The target is the ribosome-associated translation inhibitor RaiA from Verrucomicrobiota.

Target sequence: MNPNRNVEIVGRRLELTESIRGKVSEMVGKLCEHDSDISRIRVELELERHSKTHQGEFIAKGHLDDHRNHFDVSARGNDLYKAISELGDKLDRLIRNKSRRRVTQRRNPSPIEFDVELPKTGTDGI

Starting nanobody, numbered sequentially along the chain: QVQLVESGGGLVQAGGSLRLSCAASGSTKFIIVWGWYRQAPGKQRELVAAIFYSGRTKYADSVKGRFTLSRDNAKNTVYLQMNSLKPEDTAVYYCNVLKFGDYWGQGTQVTVSS

Modelled complex:
């Protein structure tokens, strides 16, 4: 049971408009579709002004806990909404890669000499 | 900041149907996930069905094809249509909303007799 999920959004040097909150909610919703074990997501959105270049850069930082794992990632760019989307894509890839990790414990490191006699099917269709 | 009121529970014979409703009030913008969990005596609370911000739905395998979740944004209400009910569907059903905060209703009892 995971009744106490925590989702936070923080803005630094930028106003969290309803449009921004909606975009983050959409992104977090996709993560929740793919990982039912998420217990905490914190999204930090920042405008970083570079006095030497005349341009600001947006940073979207994500902190995600999904029971056994903690992920910290960021995305940057001159378009905040694109940075939020890229942040979501990075987090989504990480939670999917963790669940699809292929380290199998059913095989000995020297499988040639062990497997010669009965190479029948394993757990994943071998 | 979100109040959830469930209704529609009750006693029904196996094979029957019920429709649960969950009305949300208060600060209802930016709902990320809205759905139903259930808890039978002595068991952990388990996901039954959820609708996400995208409008997609997800169902527990044990209810797929029998239960349908829908949302009425004008009424700030979700409905769980439960068809072909089985005794193993007997539980307290809880409405749940995830936004910036995690909110629960008080629960409504569903009892399916054989």
């Amino acid at each position: 049971m995971n009744p106490n999920r925590n989702v936070e959004i923080v803005g630094r040097r930028l106003e969290l408009t309803e449009s921004i909150r909606g975009k983050v909610s959409e992104m977090v919703g996709k993560l929740c579709e793919h990982d039912s074990d998420i217990s905490r997501i914190r999204v930090e959105l920042e405008l970083e002004r570079h006095s030497k270049t005349h341009q600001g850069e947006f940073i979207a930082k994500g902190h995600l806990d999904d029971h056994r794992n903690h992920f910290d990632v960021s995305a940057r760019g001159n378009d905040l909404y694109k940075a939020i989307s890229e942040l979501g894509d990075k987090l989504d890839r990480l939670i999917r890669n963790k669940s699809r990790r292929r380290v199998t414990q059913r095989r000995n490191p020297s499988p040639i000499e062990f497997d010669v006699e009965l190479p029948k099917t394993g757990t994943d269709g071998i | 900041q979100v109040q959830l009121v469930e209704s529609g529970g009750g006693l029904v014979q196996a094979g029957g149907s019920l429709r649960l409703s969950c009305a949300a009030s208060g600060s209802t913008k930016f709902i990320i996930v809205w759905g139903w969990y259930r808890q039978a005596p002595g068991k952990q609370r388990e996901l039954v069905a959820a609708i996400f911000y995208s409008g997609r739905t997800k169902y527990a395998d044990s209810v797929k094809g029998r239960f349908t979740l829908s949302r009425d944004n004008a009424k700030n209400t979700v409905y769980l249509q439960m068809n072909s009910l089985k005794p193993e569907d007997t539980a307290v059903y809880y409405c749940n909303v995830l936004k910036f905060g995690d909110y629960w209703g008080q629960g409504t009892q569903v009892t399916v007799s054989s």

All structures and binding changes here are computed predictions, and none has been confirmed by measurement.

Do L98I and D102T, both in CDR3, make the nanobody a better binder?

Result: No, it is predicted to be a poorer one, so the starting design stays. I98 keeps leucine's contacts with target R5 and V7. T102 still hydrogen-bonds to the R5 backbone but loses aspartate's salt bridge and packing there, and binder N96 loses its hydrogen bond to R5. A looser hold on this arginine may be the cost, though neither substitution is isolated.

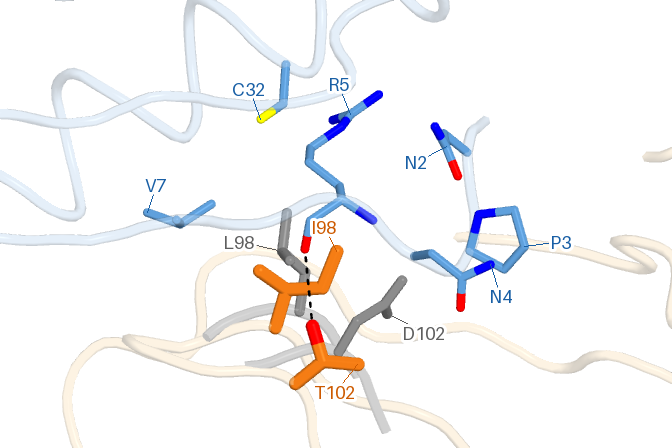
L98I and D102T near target R5 and V7, with old side chains gray, new ones orange and target residues blue. In every panel, a dashed line is a polar contact in that particular model; a bond that most other predictions lack is treated as absent in the text.

Is binding stronger or weaker with F52Y in CDR2?

Result: Neither; it is predicted to be about equal, and F52 stays. Both rings rest against target C32 and E33, and the added hydroxyl finds no new partner.

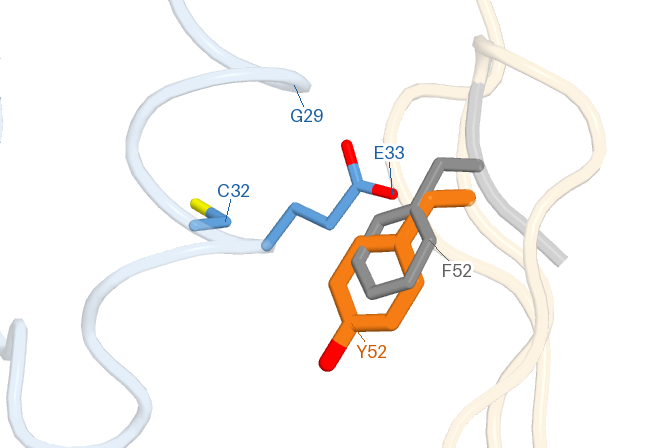
F52Y beside target G29, C32 and E33.

Would the nanobody bind better or worse after F30H in CDR1 and K99S in CDR3?

Result: Better, by prediction, and both are carried forward. F30 lies against target E18, R21 and G22; histidine keeps the last two contacts and hydrogen-bonds to E18. Residue 99 only grazes target V7 in either form. Elsewhere, binder F100 gains contact with target R21 and S25, while binder K29 loses its salt bridge to E18. A polar ring plausibly suits the glutamate, but the credit cannot be divided between the substitutions.

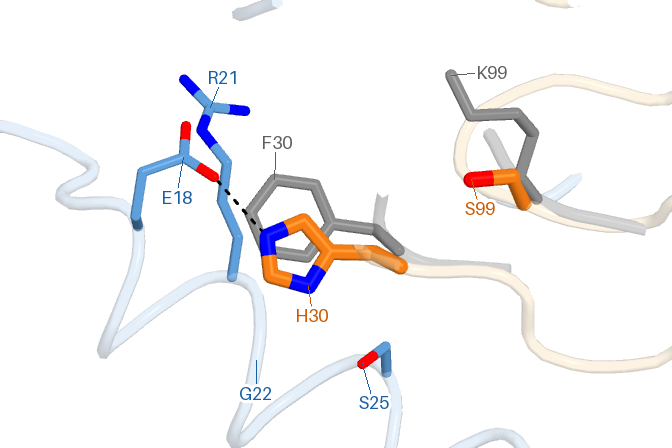
F30H and K99S, with target E18, R21, G22 and S25.

Does K29S in CDR1 reduce affinity for the target?

Result: No, predicted affinity is about the same, and K29 stays. With its salt bridge already gone, the lysine only brushes target E18, as does serine.

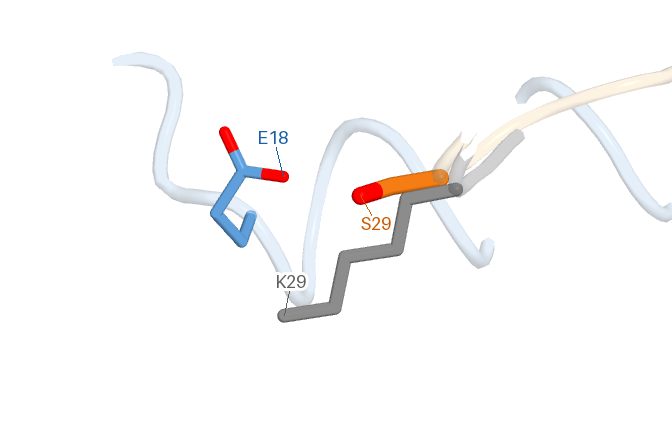
K29S near target E18.

With L98V and F100Y in CDR3, does the nanobody bind less or more avidly than the best design so far?

Result: Far less avidly, in the prediction, and both are dropped. Binder L98 ordinarily meets target R5 and V7, while F100 nestles among target V7, I9, R21, V24 and S25. The variant docks differently, with V98 against target L47 and F58, and Y100 against target Y81 and hydrogen-bonded backbone to backbone with L80. A hydroxyl may fit poorly in the largely nonpolar original site, though the valine could also contribute.

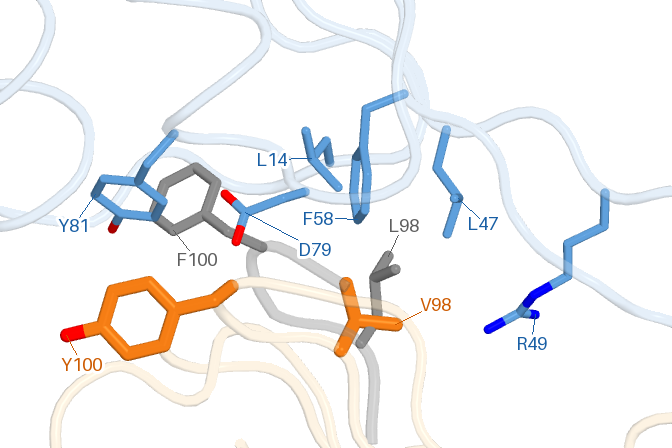
L98V and F100Y near target L47, F58 and Y81, with the old binder overlaid on the new pose.

Does F100I make a better binder than the best design so far?

Result: No, a much poorer one is predicted, and F100 stays. Isoleucine reaches target I9 but loses V7, R21, V24 and S25, and the bond from binder N96 to target R5 disappears. Hydrophobicity alone seems insufficient where the broad ring spans the target's strand and helix.

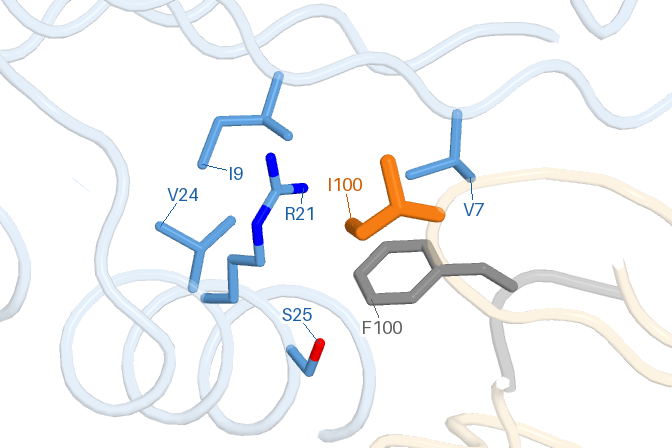
F100I among target V7, I9, R21, V24 and S25.

Is binding stronger or weaker with R56Q in CDR2?

Result: Neither; the two are predicted to be on par, so R56 is kept. Arginine and glutamine both lean on target E33, suggesting that the positive charge adds little here.

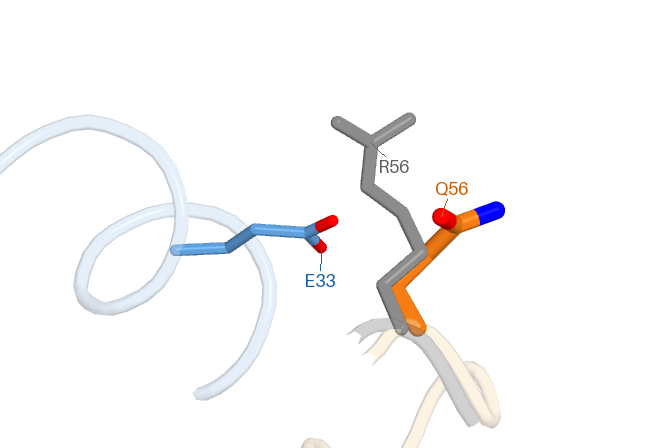
R56Q beside target E33.

Would the nanobody bind better or worse after L98V alone?

Result: Worse, according to the model, so L98 stays. The shorter valine still touches target R5 but no longer reaches V7, and binder N96 loses its bond to R5. Binder I32 picks up contact with V7, apparently without making up the difference. This is milder than the trial with F100Y, which suggests that the tyrosine contributes to that larger loss.

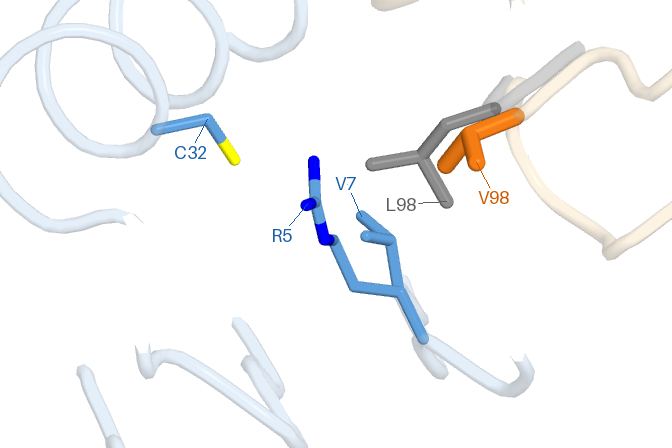
L98V near target R5, V7 and C32.

Does H30Y in CDR1 reduce affinity?

Result: Yes, predicted affinity falls, and H30 is kept. Tyrosine covers more of the target helix, touching E18, R21, G22 and S25, but it bonds to the E18 backbone where histidine bonds to the side chain. Pairing with the carboxylate may matter more than extra surface.

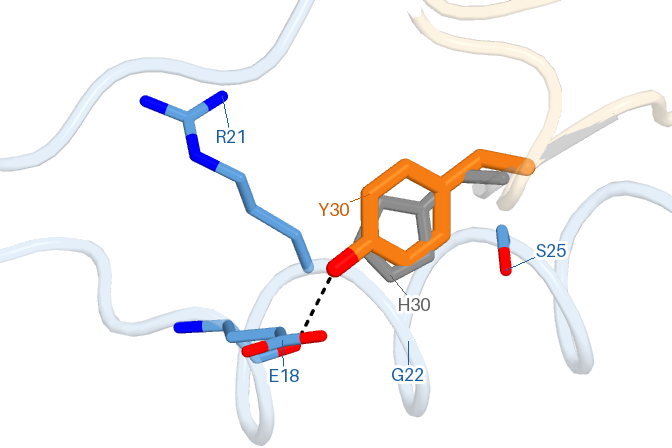
H30Y against target E18, R21, G22 and S25.

With V33P in CDR1 and F52G in CDR2, does the nanobody bind less or more avidly?

Result: It is expected to bind far less avidly, and neither is kept. Binder V33 lies at the fringe of target R5 and C32, and F52 covers C32 and E33, but the variant has no reliable docked structure. Glycine removes the ring and proline may distort the backbone; either could be responsible.

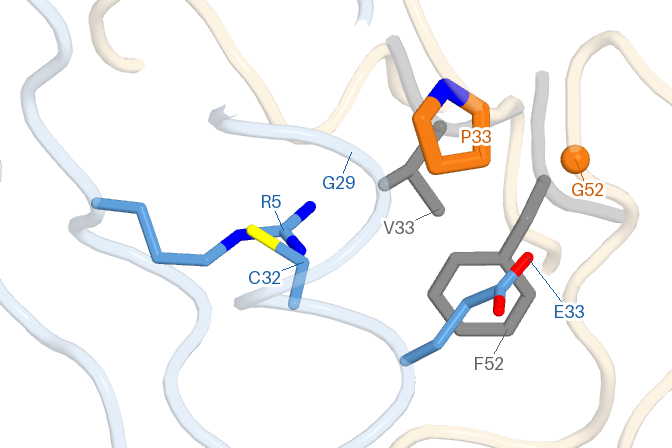
V33P and F52G overlaid on the earlier pose, with target R5, G29, C32 and E33.

Does F52D make a better binder?

Result: No, it is predicted to be far poorer, with no dependable pose, and F52 remains. Aspartate removes the ring from target C32 and would put a negative charge near target E33. Since tyrosine is tolerated, the position seems to want an aromatic group.

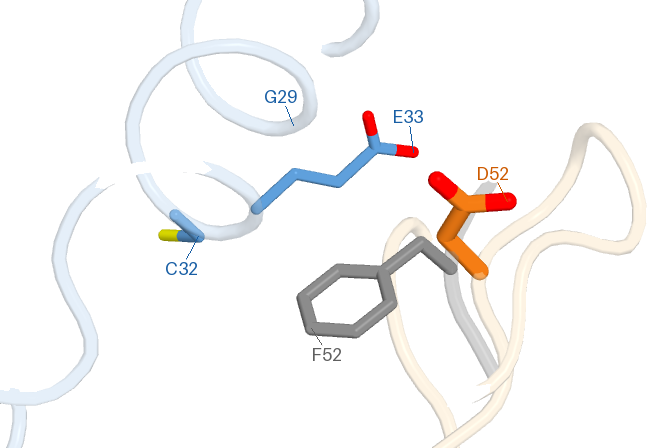
F52D overlaid on the earlier pose, with target G29, C32 and E33.

Is binding stronger or weaker with V33I in CDR1?

Result: Stronger, as modelled, and this becomes the best design so far. Valine only skims target R5 and C32, whereas isoleucine settles against target M1 and C32. The extra carbon probably fills a gap beside these sulfur-containing side chains while preserving valine's branched shape.

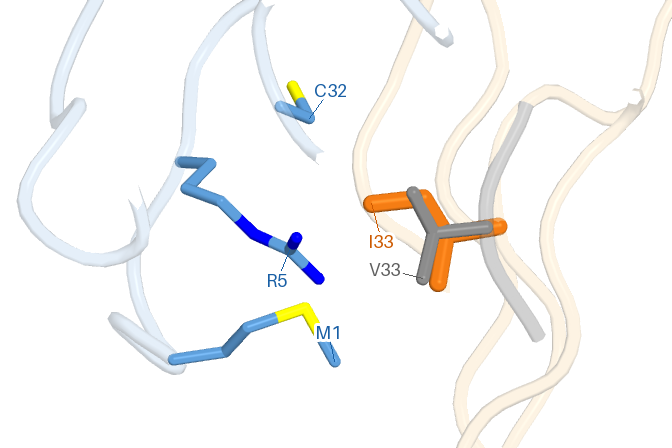
V33I near target M1, R5 and C32.

Would the nanobody bind better or worse after F100S in CDR3?

Result: Much worse, by prediction, and the substitution is dropped. Small, polar serine gives up the ring's packing between strand and helix and hardly reaches target N6 and V7. Binder I33 and L47 also lose target M1, and binder Y37 loses P3, so the ring may help seat the wider interface.

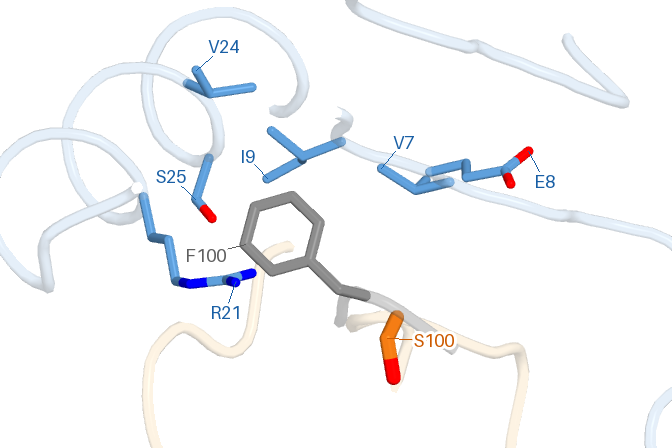
F100S among target V7, I9, R21, V24 and S25.

Does K29M in CDR1 reduce affinity?

Result: Yes, a reduction is predicted, so K29 stays. Methionine, like lysine, makes only glancing contact with target E18. The contacts do not explain the drop, and lost charge alone cannot, since serine is tolerated.

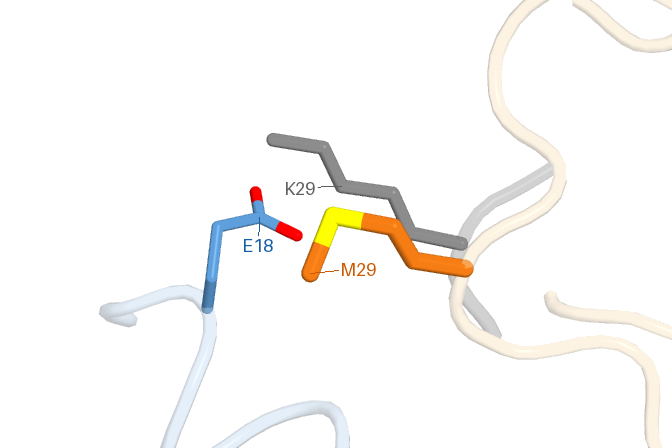
K29M near target E18.

With I33L in CDR1 and F100L in CDR3, does the nanobody bind less or more avidly?

Result: Far less avidly, the model predicts, and both are discarded. Binder I33 normally meets target M1 and C32, and F100 fills the site around target V7, I9 and V24, but the variant cannot be placed with confidence. Losing the ring is a plausible cause given the other trials at 100, although I33L is not tested alone.

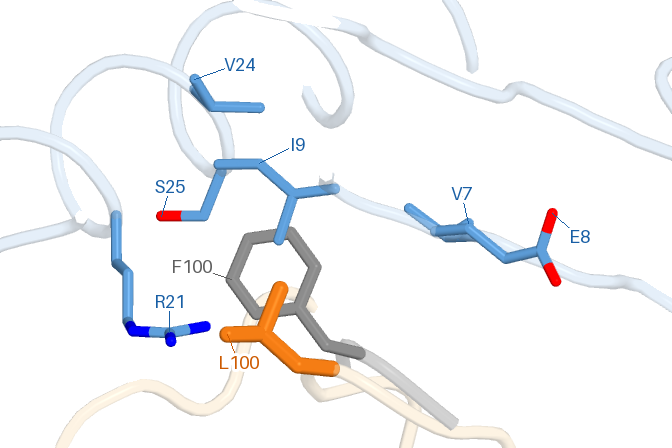
F100L overlaid on the earlier pose, with target V7, I9, R21, V24 and S25.

Does D102N in CDR3 make a better binder?

Result: Yes, it is predicted to be better and is carried forward. By now aspartate has no salt bridge to target R5 and bonds only to its backbone. Asparagine bonds to the backbones of both P3 and R5, probably helped by an amide that can donate as well as accept. The pose shifts, bringing binder I32 onto target V7 and binder L98 onto N6.

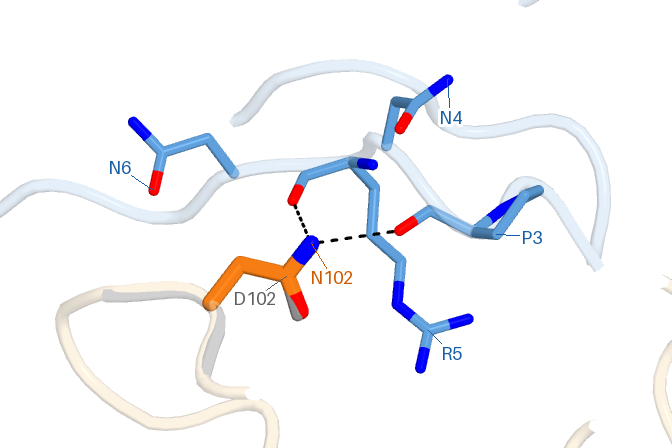
D102N near target P3, N4, R5 and N6, with the old binder overlaid on the new pose.

Is binding stronger or weaker with F100A in CDR3?

Result: Weaker, in the prediction, and F100 is retained. Alanine loses the ring's packing and scarcely touches target V7. Binder L98 loses target N6, and binder G101 loses its backbone bond to V7. The contacts leave unclear why the drop is smaller than with serine or isoleucine, which are tried in earlier designs.

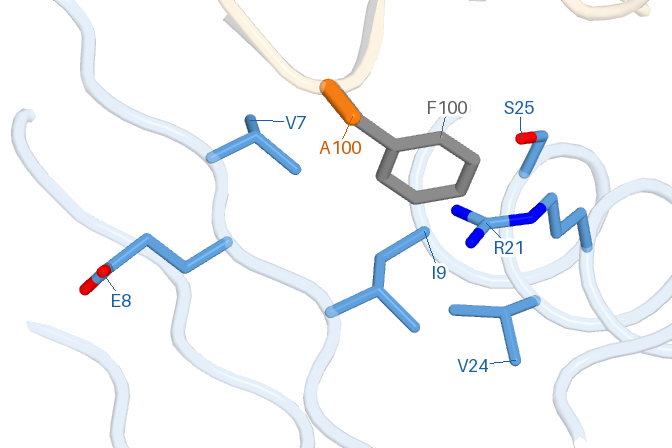
F100A among target V7, I9, R21, V24 and S25.

Would the nanobody bind better or worse after I51L in CDR2 and N102R in CDR3?

Result: Much worse, as computed, and neither is adopted. Residue 51 has no consistent target contact in either form. Arginine keeps the backbone bond to target P3 and lies against P3 and N4, but loses the bond to R5. The pose shifts, separating binder F52 from target C32 and binder L98 from N6. A long cation may sit badly near R5, though an indirect effect of I51L is possible.

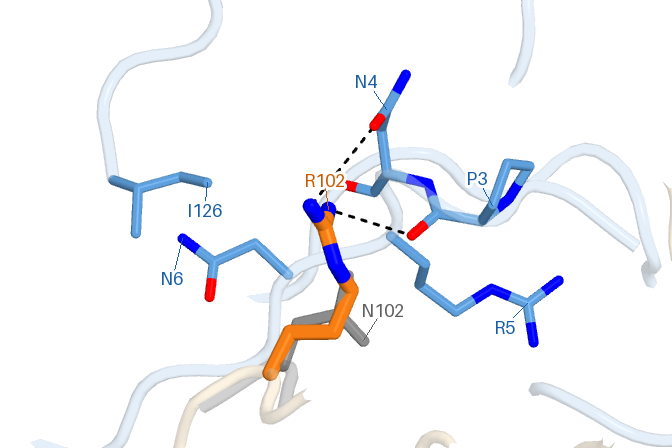
N102R beside target P3, N4, R5 and N6.

Does G101A in CDR3 reduce affinity?

Result: Yes, predicted affinity drops, and G101 stays. Glycine hydrogen-bonds backbone to backbone with target V7, while alanine makes no lasting contact. Binder I32 also loses target V7, and binder L98 loses N6. The methyl group probably crowds the strand or disfavors the loop shape needed to pair with it.

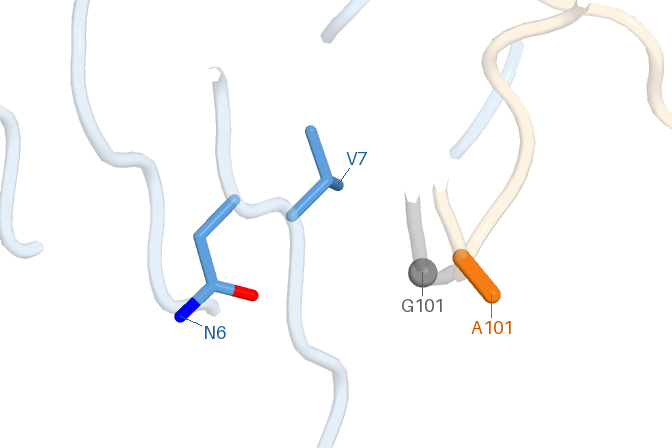
G101A beside target N6 and V7.

The best design overall carries F30H, V33I, K99S and D102N, and is predicted to bind far better than the starting nanobody.

Final sequence: QVQLVESGGGLVQAGGSLRLSCAASGSTKHIIIWGWYRQAPGKQRELVAAIFYSGRTKYADSVKGRFTLSRDNAKNTVYLQMNSLKPEDTAVYYCNVLSFGNYWGQGTQVTVSS

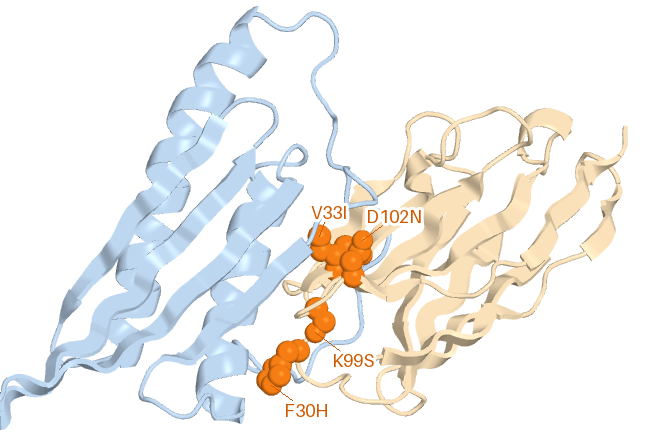
The final complex, with the target pale blue, the binder pale orange and side chains that differ from the start as orange spheres.

What does this target want from a binder?

The predictions favor a CDR3 that follows the target's N-terminal loop and strand. Binder F100 wedges between strand and helix, L98 reaches target R5 through V7, G101 pairs with the V7 backbone, and the small amide of N102 bonds to the P3 and R5 backbones. Along the helix, they favor histidine at binder position 30 facing target E18, isoleucine at 33 against M1 and C32, and phenylalanine or tyrosine at 52 over C32 and E33. Binder positions 29 and 56 are more forgiving, accepting serine and glutamine respectively.

The predictions disfavor replacing F100, shortening L98, adding a side chain at 101, putting an acid at 52, tyrosine at 30 or methionine at 29. Arginine at 102 and proline at 33 are also suspect, though each is tried only alongside another substitution.